A nanobody against a clostridial phosphocarrier protein

The target was an HPr family phosphocarrier protein from Clostridium.

Target sequence: MIQNYVKINNKTGIHAIPATMITKVAREFEARISMFKSTDYCNACVSTDILSMNLVHGDELLLVAEGYDELQAIEEMKKLIESDFGI

Starting nanobody, numbered sequentially along the chain: QVQLQESGGGLVQPGGSLRLSCSASGSISSMIPMGWYRQALGKQRELVANIFSGGYIEYIDSVKGRFTISRDNAKNMVYLQMNSLKPEDTAVYFCNAIGFDDDDPYGLDQYWGQGTQVTVSS

In silico complex, binder last:
Amino acid sequence: MIQNYVKINNKTGIHAIPATMITKVAREFEARISMFKSTDYCNACVSTDILSMNLVHGDELLLVAEGYDELQAIEEMKKLIESDFGI
Amino acid sequence: QVQLQESGGGLVQPGGSLRLSCSASGSISSMIPMGWYRQALGKQRELVANIFSGGYIEYIDSVKGRFTISRDNAKNMVYLQMNSLKPEDTAVYFCNAIGFDDDDPYGLDQYWGQGTQVTVSS
Repeated sequence: MIQNYVKINNKTGIHAIPATMITKVAREFEARISMFKSTDYCNACVSTDILSMNLVHGDELLLVAEGYDELQAIEEMKKLIESDFGI
Repeated sequence: QVQLQESGGGLVQPGGSLRLSCSASGSISSMIPMGWYRQALGKQRELVANIFSGGYIEYIDSVKGRFTISRDNAKNMVYLQMNSLKPEDTAVYFCNAIGFDDDDPYGLDQYWGQGTQVTVSS
């Protein structure tokens, strides 16, 4: 199991399009991926969970991965989550 | 099913100390955070401290420097050392854990203990 902080840099936050992109990337890995902010949490493979966190620009999350490819999962997820999602 | 079991609550005077313990039992592949919440009479349950299996720790501001959370990952145990206790710390303290469901790859489940009363009174 490995963990890293990620920060939401996208100025419009995590709405339906970024949430869908997150789930698509998360589902490419064998590792189980979750995200935590204070009392809020989600499975990164479930877009409705991600949307329920109401993530906005500047929010900081703990990204957690556990599995065979957990290192690659964290690296790719952090890169995506901290991006502007091509928007 | 995961079961959480708390111990260590009680009555103390202001400035006193207590140590809470919580064990998790049952079939959960990993517990990502374990932590403590508290609920004072007439108030909503609030986070006190969280500790993640990788060592990340979170406290609410009102307990920083007075409370220390620690975790034994091998045993799924979490501890809360509470020092310099104040009357405003009076509450029922609940152990909490979040982990993936072994039977549902998309399931993230939250588990609660029964609570232990902490009373700080002169």

Nothing was tested at the bench, and all structures and effects on binding are a model's predictions.

In the first round, the Asn50Ile and Phe100Ser swaps severely compromised predicted affinity for the target. The binder's Asn50, in CDR2, had only grazed target Ser38, whereas Phe100, in CDR3, had rested against Arg32 and Ser34 on a target strand. Serine is too small to cover that surface as a ring does, but the variant could not be placed reliably on the target, and either swap may have been responsible. The starting design was kept.

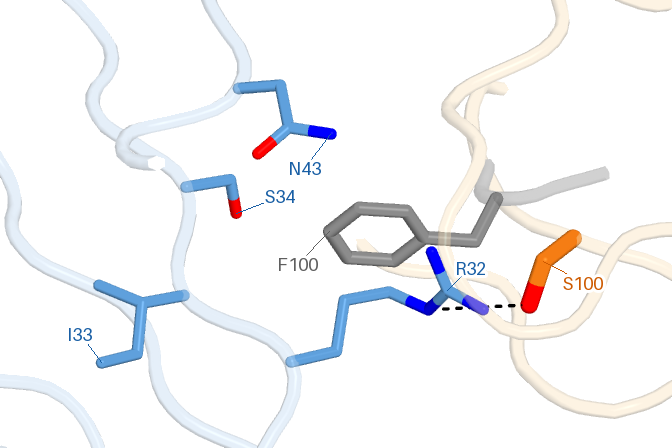
Phe100Ser beside target Arg32, Ser34 and Asn43, with the old side chain gray, the new one orange and target residues blue. Dashes in these pictures mark polar contacts in a single prediction; the discussion ignores those that don't recur across predictions.

Predicted affinity after the next swap, Tyr106Val, was essentially unchanged. Valine gave up the tyrosine's contact with Cys45 and Val46 in a target loop but retained the backbone hydrogen bond to target Asn43. This suggested that the main chain mattered more than the ring at this CDR3 position. With no gain, the swap was not adopted.

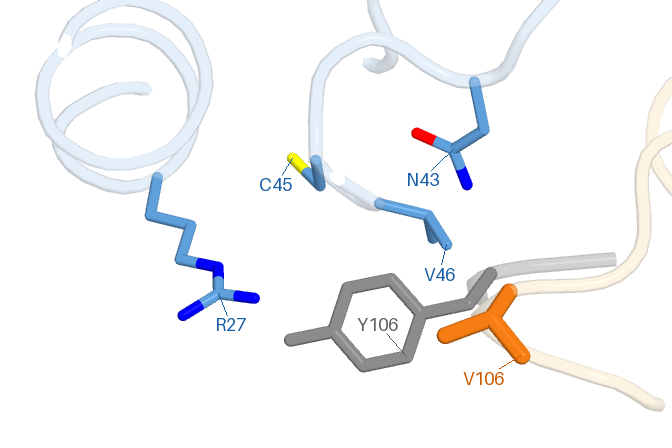
Tyr106Val with target Arg27, Asn43, Cys45 and Val46.

Between the starting design and a variant carrying Ser53Asp, Tyr56Phe and Leu108Phe, the better predicted binder was the starting design, by far. In CDR2, Ser53 had hydrogen-bonded to target Gln3, and Tyr56 had lain against target Tyr5 and Leu62. In CDR3, Leu108 had fitted along target Tyr41, Cys42 and Asn43. An aspartate near the target's acidic Glu66, or a rigid ring at 108, could have been unfavorable, but the discarded variant gave no dependable structure to show it.

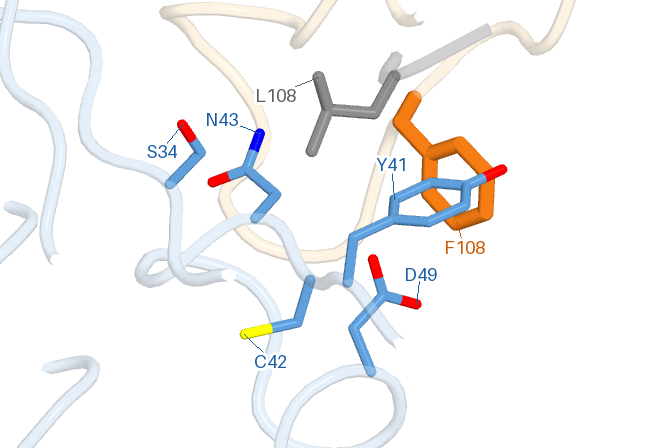
Leu108Phe near target Ser34, Tyr41, Cys42 and Asn43, with the variant superimposed on the earlier design's pose.

Phe100Tyr with Leu108Met improved predicted binding. Tyr100 preserved the ring's contact with target Arg32 and Ser34 while adding hydrogen bonds to the Arg32 backbone and to Ser34, as a hydroxyl can at a polar surface. Met108, flexible and unbranched, kept the leucine's partners and also reached Ser34. The pair, whose contributions could not be separated, entered the best design so far.

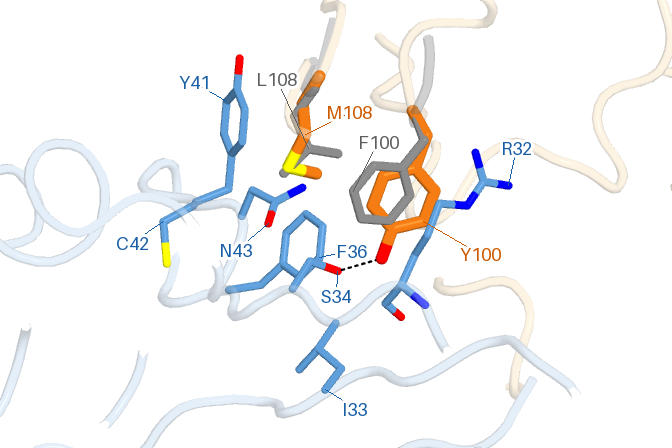
Phe100Tyr and Leu108Met among target Arg32, Ser34, Phe36, Tyr41 and Asn43.

In the fifth round, Ser53Arg, Tyr56Phe and Pro105Tyr boosted predicted affinity. Ser53 had by then been only brushing target Met1 and Gln3, whereas the longer, positive arginine lay against Met1 and formed a salt bridge with target Glu66. Phe56 added Gln3 to the tyrosine's partners, Tyr5 and Leu62. In CDR3, Tyr105 exchanged the proline's backbone hydrogen bond to target Asn43 for one to Arg32, and leaned on that residue as well.

Elsewhere, binder Glu58 gained a hydrogen bond to target Tyr5, binder Tyr106 reached target Arg27, and binder Phe52 replaced Ile32 against target Val64. All three swaps were carried forward.

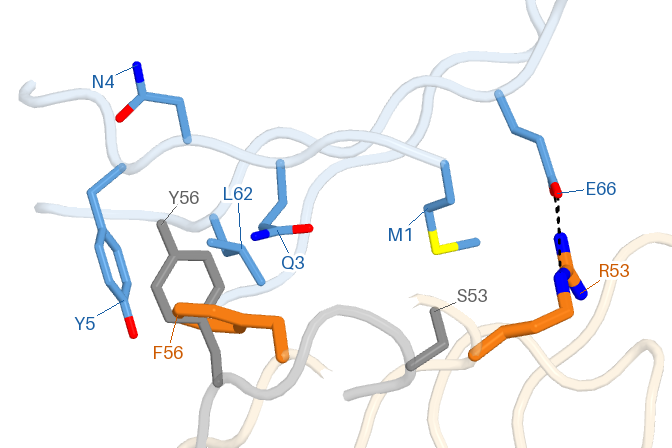
Tyr56Phe and Ser53Arg with target Met1, Gln3, Tyr5, Leu62 and Glu66.

After Ile32Val, Phe56Leu and Tyr100Asp, predicted affinity was sharply reduced. Ile32, in CDR1, had touched target Met1 and Phe36, while the rings at 56 and 100 had covered the target's Tyr5 and Arg32 patches, respectively. Each replacement was smaller, so lost surface contact was a plausible cause, although no trustworthy complex emerged to confirm it. None was kept.

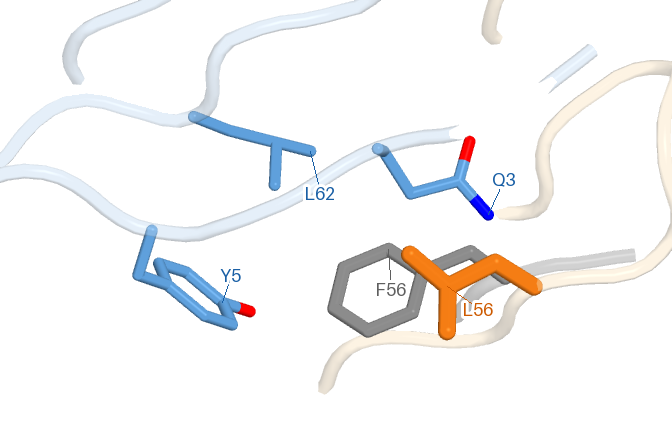
Phe56Leu facing target Gln3, Tyr5 and Leu62.

Of the best design so far and its Met108Tyr variant, the former was predicted to bind much better and was retained. The tyrosine kept the methionine's partners and added hydrogen bonds to target Ser34 and the backbone of Cys42 and Asn43. However, binder Tyr100 lost its hold on Ser34, and binder Tyr106 gained contact with Asn43 but left target Arg27. The bulky ring apparently made its bonds at its neighbors' expense.

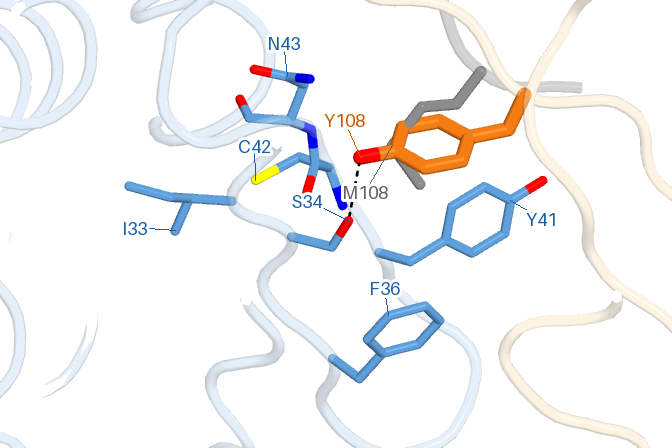
Met108Tyr amid target Ser34, Phe36, Tyr41, Cys42 and Asn43.

Arg53Ser, a reversion made on its own, weakened predicted binding. Serine still touched target Met1 but could not supply the salt bridge to Glu66. The bond from binder Glu58 to target Tyr5 also disappeared, and target Val64 passed from binder Phe52 back to Ile32. Arginine therefore seemed both to pair with a charge and to help seat CDR2, and it stayed.

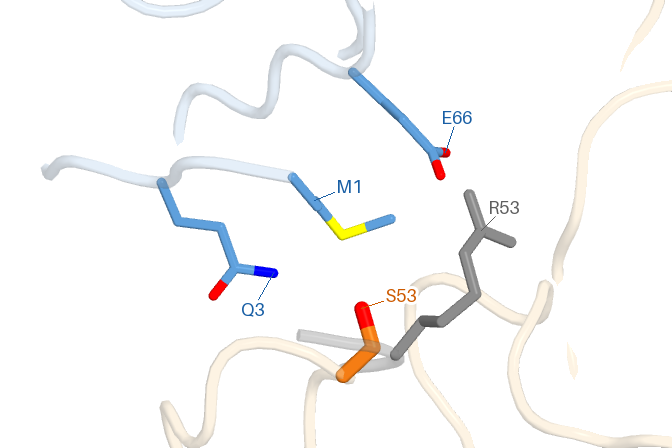
Arg53Ser with target Met1, Gln3 and Glu66.

The Pro33Asp, Tyr100Leu and Tyr105Trp swaps greatly compromised predicted affinity and were dropped. Pro33, in CDR1, had sat against target Phe36, a nonpolar ring that offers little to a carboxylate. Leucine could not reproduce the side-chain hydrogen bond from Tyr100 to target Ser34, and tryptophan put a larger ring where Tyr105 had met target Arg32. The variant's placement was too uncertain to tell which mattered.

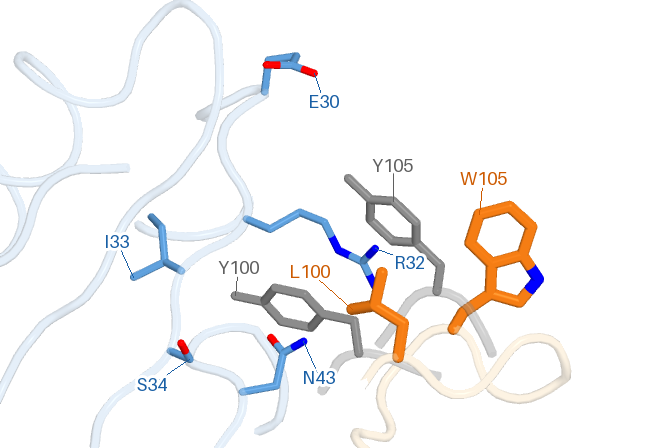
Tyr100Leu and Tyr105Trp near target Glu30, Arg32 and Ser34, with the variant overlaid on the earlier design's pose.

Predicted affinity after the single swap Gly54Ser was improved. Glycine at this CDR2 position had scarcely reached target Met1. Serine settled against it and hydrogen-bonded to target Gln3, with no other contacts changing. A small polar side chain appeared to fill unused space beside the target's amino terminus, and Ser54 joined the best design so far.

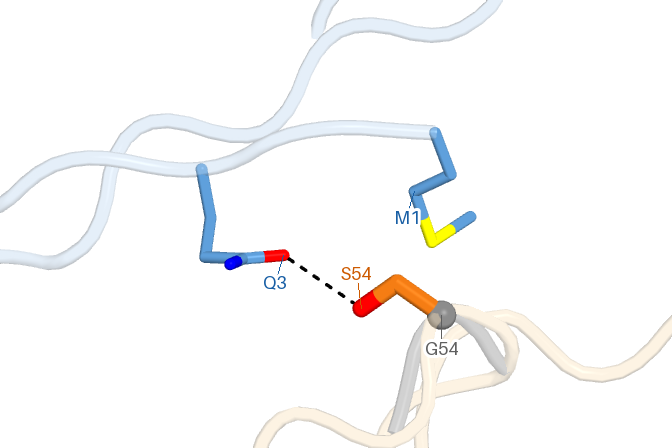
Gly54Ser beside target Met1 and Gln3.

When that design was compared with its Ser54Thr variant, the better predicted binder was the serine form. Threonine kept the Met1 contact and the Gln3 hydrogen bond and pressed more closely on Gln3, while binder Ile32 regained target Val64. These contacts did not explain the decline, though the added methyl group may have been awkward in the loop. Serine was retained.

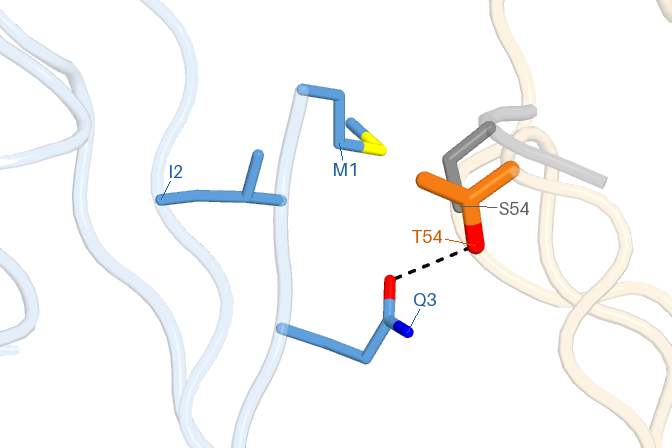
Ser54Thr beside target Met1, Ile2 and Gln3.

Ser30Asn, Pro33Val and Gln110Arg together strengthened predicted binding. In CDR1, Asn30 just reached target Arg32, where serine had had no stable partner, and Val33 maintained the nonpolar contact with target Phe36. In CDR3, Arg110 lay against target Tyr41 as glutamine had, and added a hydrogen bond to the backbone of target Thr39.

That bond may have offset two losses, a hydrogen bond from the binder's framework Tyr37 to the target's Ser38 backbone and a contact between binder Met108 and target Phe36. No swap could be credited alone, and all three were carried forward.

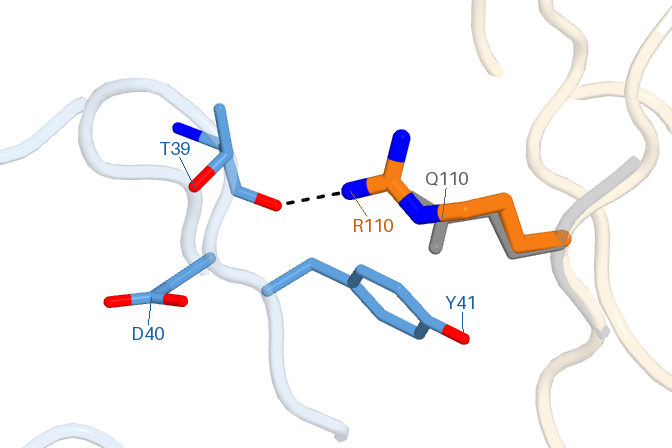
Gln110Arg with target Thr39, Asp40 and Tyr41.

In the thirteenth round, Phe52Asp and Ile98Gln badly compromised predicted affinity. Phe52 had covered a hydrophobic patch of target Phe36, Leu62 and Val64, while Ile98, in CDR3, had contacted Phe36 and Tyr41. Burying charged or polar groups there would probably mean stripping them of water with little in return. No credible bound arrangement was found, and both swaps were rejected.

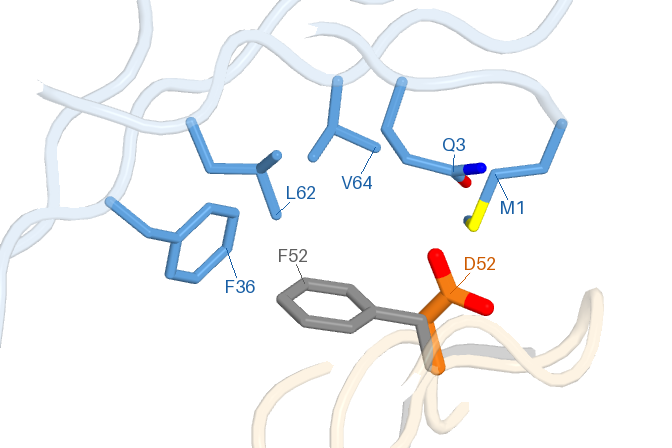
Phe52Asp near target Phe36, Leu62 and Val64, with the variant laid over the earlier design's pose.

Predicted affinity after Met108Tyr, now made in the updated design, was reduced. The tyrosine again hydrogen-bonded to target Ser34, and binder Tyr100 again lost its own bond to that residue, this time finding target Glu66. Binder Ile32 also left target Met1, and binder Ile98 left target Phe36. The repetition supported the idea that the two tyrosines competed for Ser34, and methionine remained.

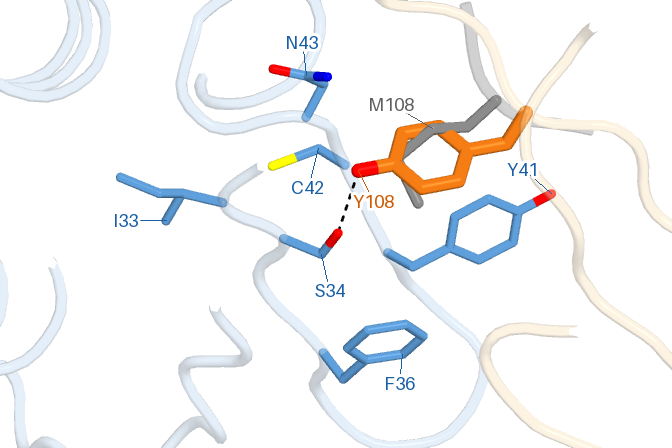
Met108Tyr with target Ile33, Ser34, Phe36, Tyr41, Cys42 and Asn43.

Against a variant bearing Ile32Val, Ser54Tyr and Asp101Arg, the best design so far was by far the better predicted binder and stayed in place. The shorter Val32 kept target Phe36 but lost Met1, and Tyr54 touched Met1 without the serine's hydrogen bond to Gln3. In CDR3, Arg101 found no lasting partner, whereas aspartate had skimmed target Arg32. Binder Tyr105 also lost its backbone bond to Arg32, and binder Met108 left target Cys42. Charge repulsion at 101 may have contributed.

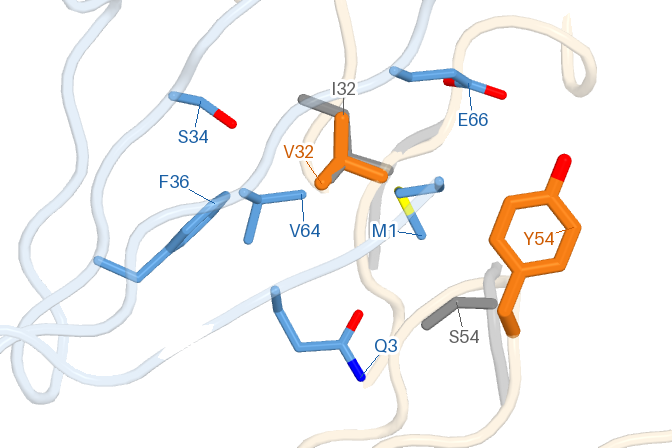
Ile32Val and Ser54Tyr with target Met1, Gln3, Phe36 and Val64.

Tyr100Ala with Tyr105Phe weakened predicted binding, and neither was kept. Ala100 hardly reached target Arg32 and lost Ser34 altogether. Phe105 preserved the backbone hydrogen bond to Arg32 but no longer leaned on that residue. The target's arginine was thus left without either flanking ring, a likely reason for the decline.

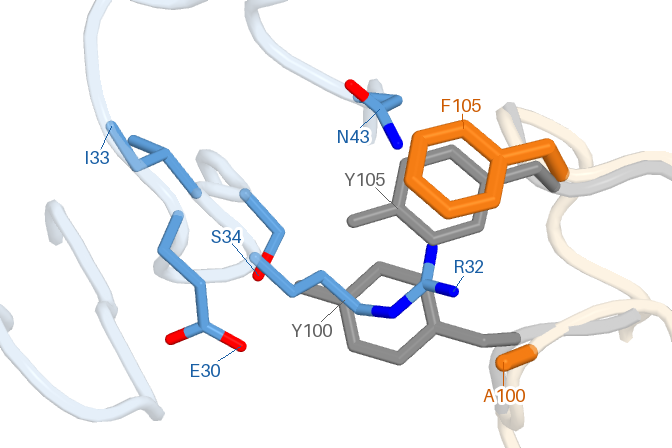
Tyr100Ala and Tyr105Phe around target Glu30, Arg32 and Ser34.

The Glu58Phe, Ile98Val and Tyr105Asp swaps compromised predicted affinity and were also set aside. Phe58 could not form the glutamate's hydrogen bond to target Tyr5 and made only glancing contact, while Val98 retained target Phe36 and Tyr41. Asp105 lost the tyrosine's hold on target Arg32, despite offering an opposite charge. The changes at 58 and 105 seemed the likelier causes, though neither was isolated.

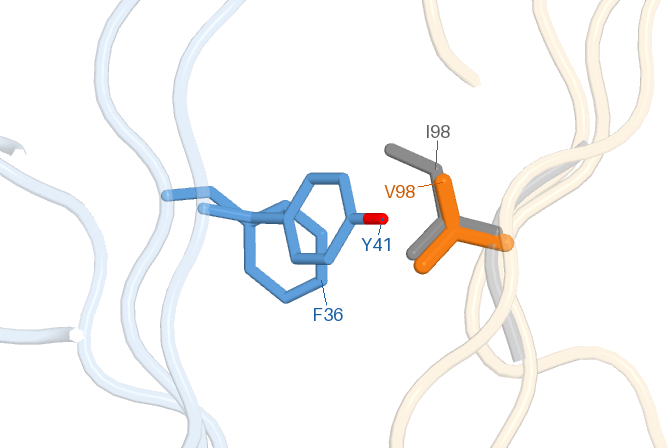
Ile98Val against target Phe36 and Tyr41.

The best design overall came from the twelfth round. It carried Ser30Asn, Pro33Val, Ser53Arg, Gly54Ser, Tyr56Phe, Phe100Tyr, Pro105Tyr, Leu108Met and Gln110Arg, and was predicted to bind far better than the start, with a confidently modelled interface.

Final sequence: QVQLQESGGGLVQPGGSLRLSCSASGSISNMIVMGWYRQALGKQRELVANIFRSGFIEYIDSVKGRFTISRDNAKNMVYLQMNSLKPEDTAVYFCNAIGYDDDDYYGMDRYWGQGTQVTVSS

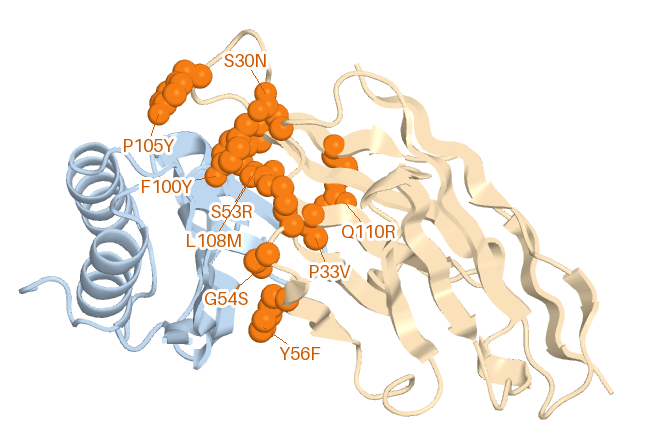
The final complex, with the target pale blue, the binder pale orange and side chains that differ from the start as orange spheres.

For this target, the predictions favor a nonpolar center, with binder Ile32, Val33, Phe52 and Ile98 gathered around target Phe36 and a ring at 56 covering target Tyr5 and Leu62. Around it they favor well-placed polar groups: Arg53 for target Glu66, a small serine at 54 for Gln3, Glu58 for Tyr5 and Arg110 for the Thr39 backbone. In CDR3 they favor tyrosines at 100 and 105 against target Arg32, and a flexible methionine at 108 along target Tyr41 to Asn43. Binder position 106 bonds to Asn43 through its backbone and tolerated valine in the starting design.

Single swaps argue most directly against serine at 53, anything as bulky as threonine at 54, and tyrosine at 108. Combined swaps suggest, less certainly, avoiding polar or charged groups in the nonpolar center and removal of the rings beside target Arg32. An added contact did not ensure better predicted binding, particularly when it cost a neighboring residue its own.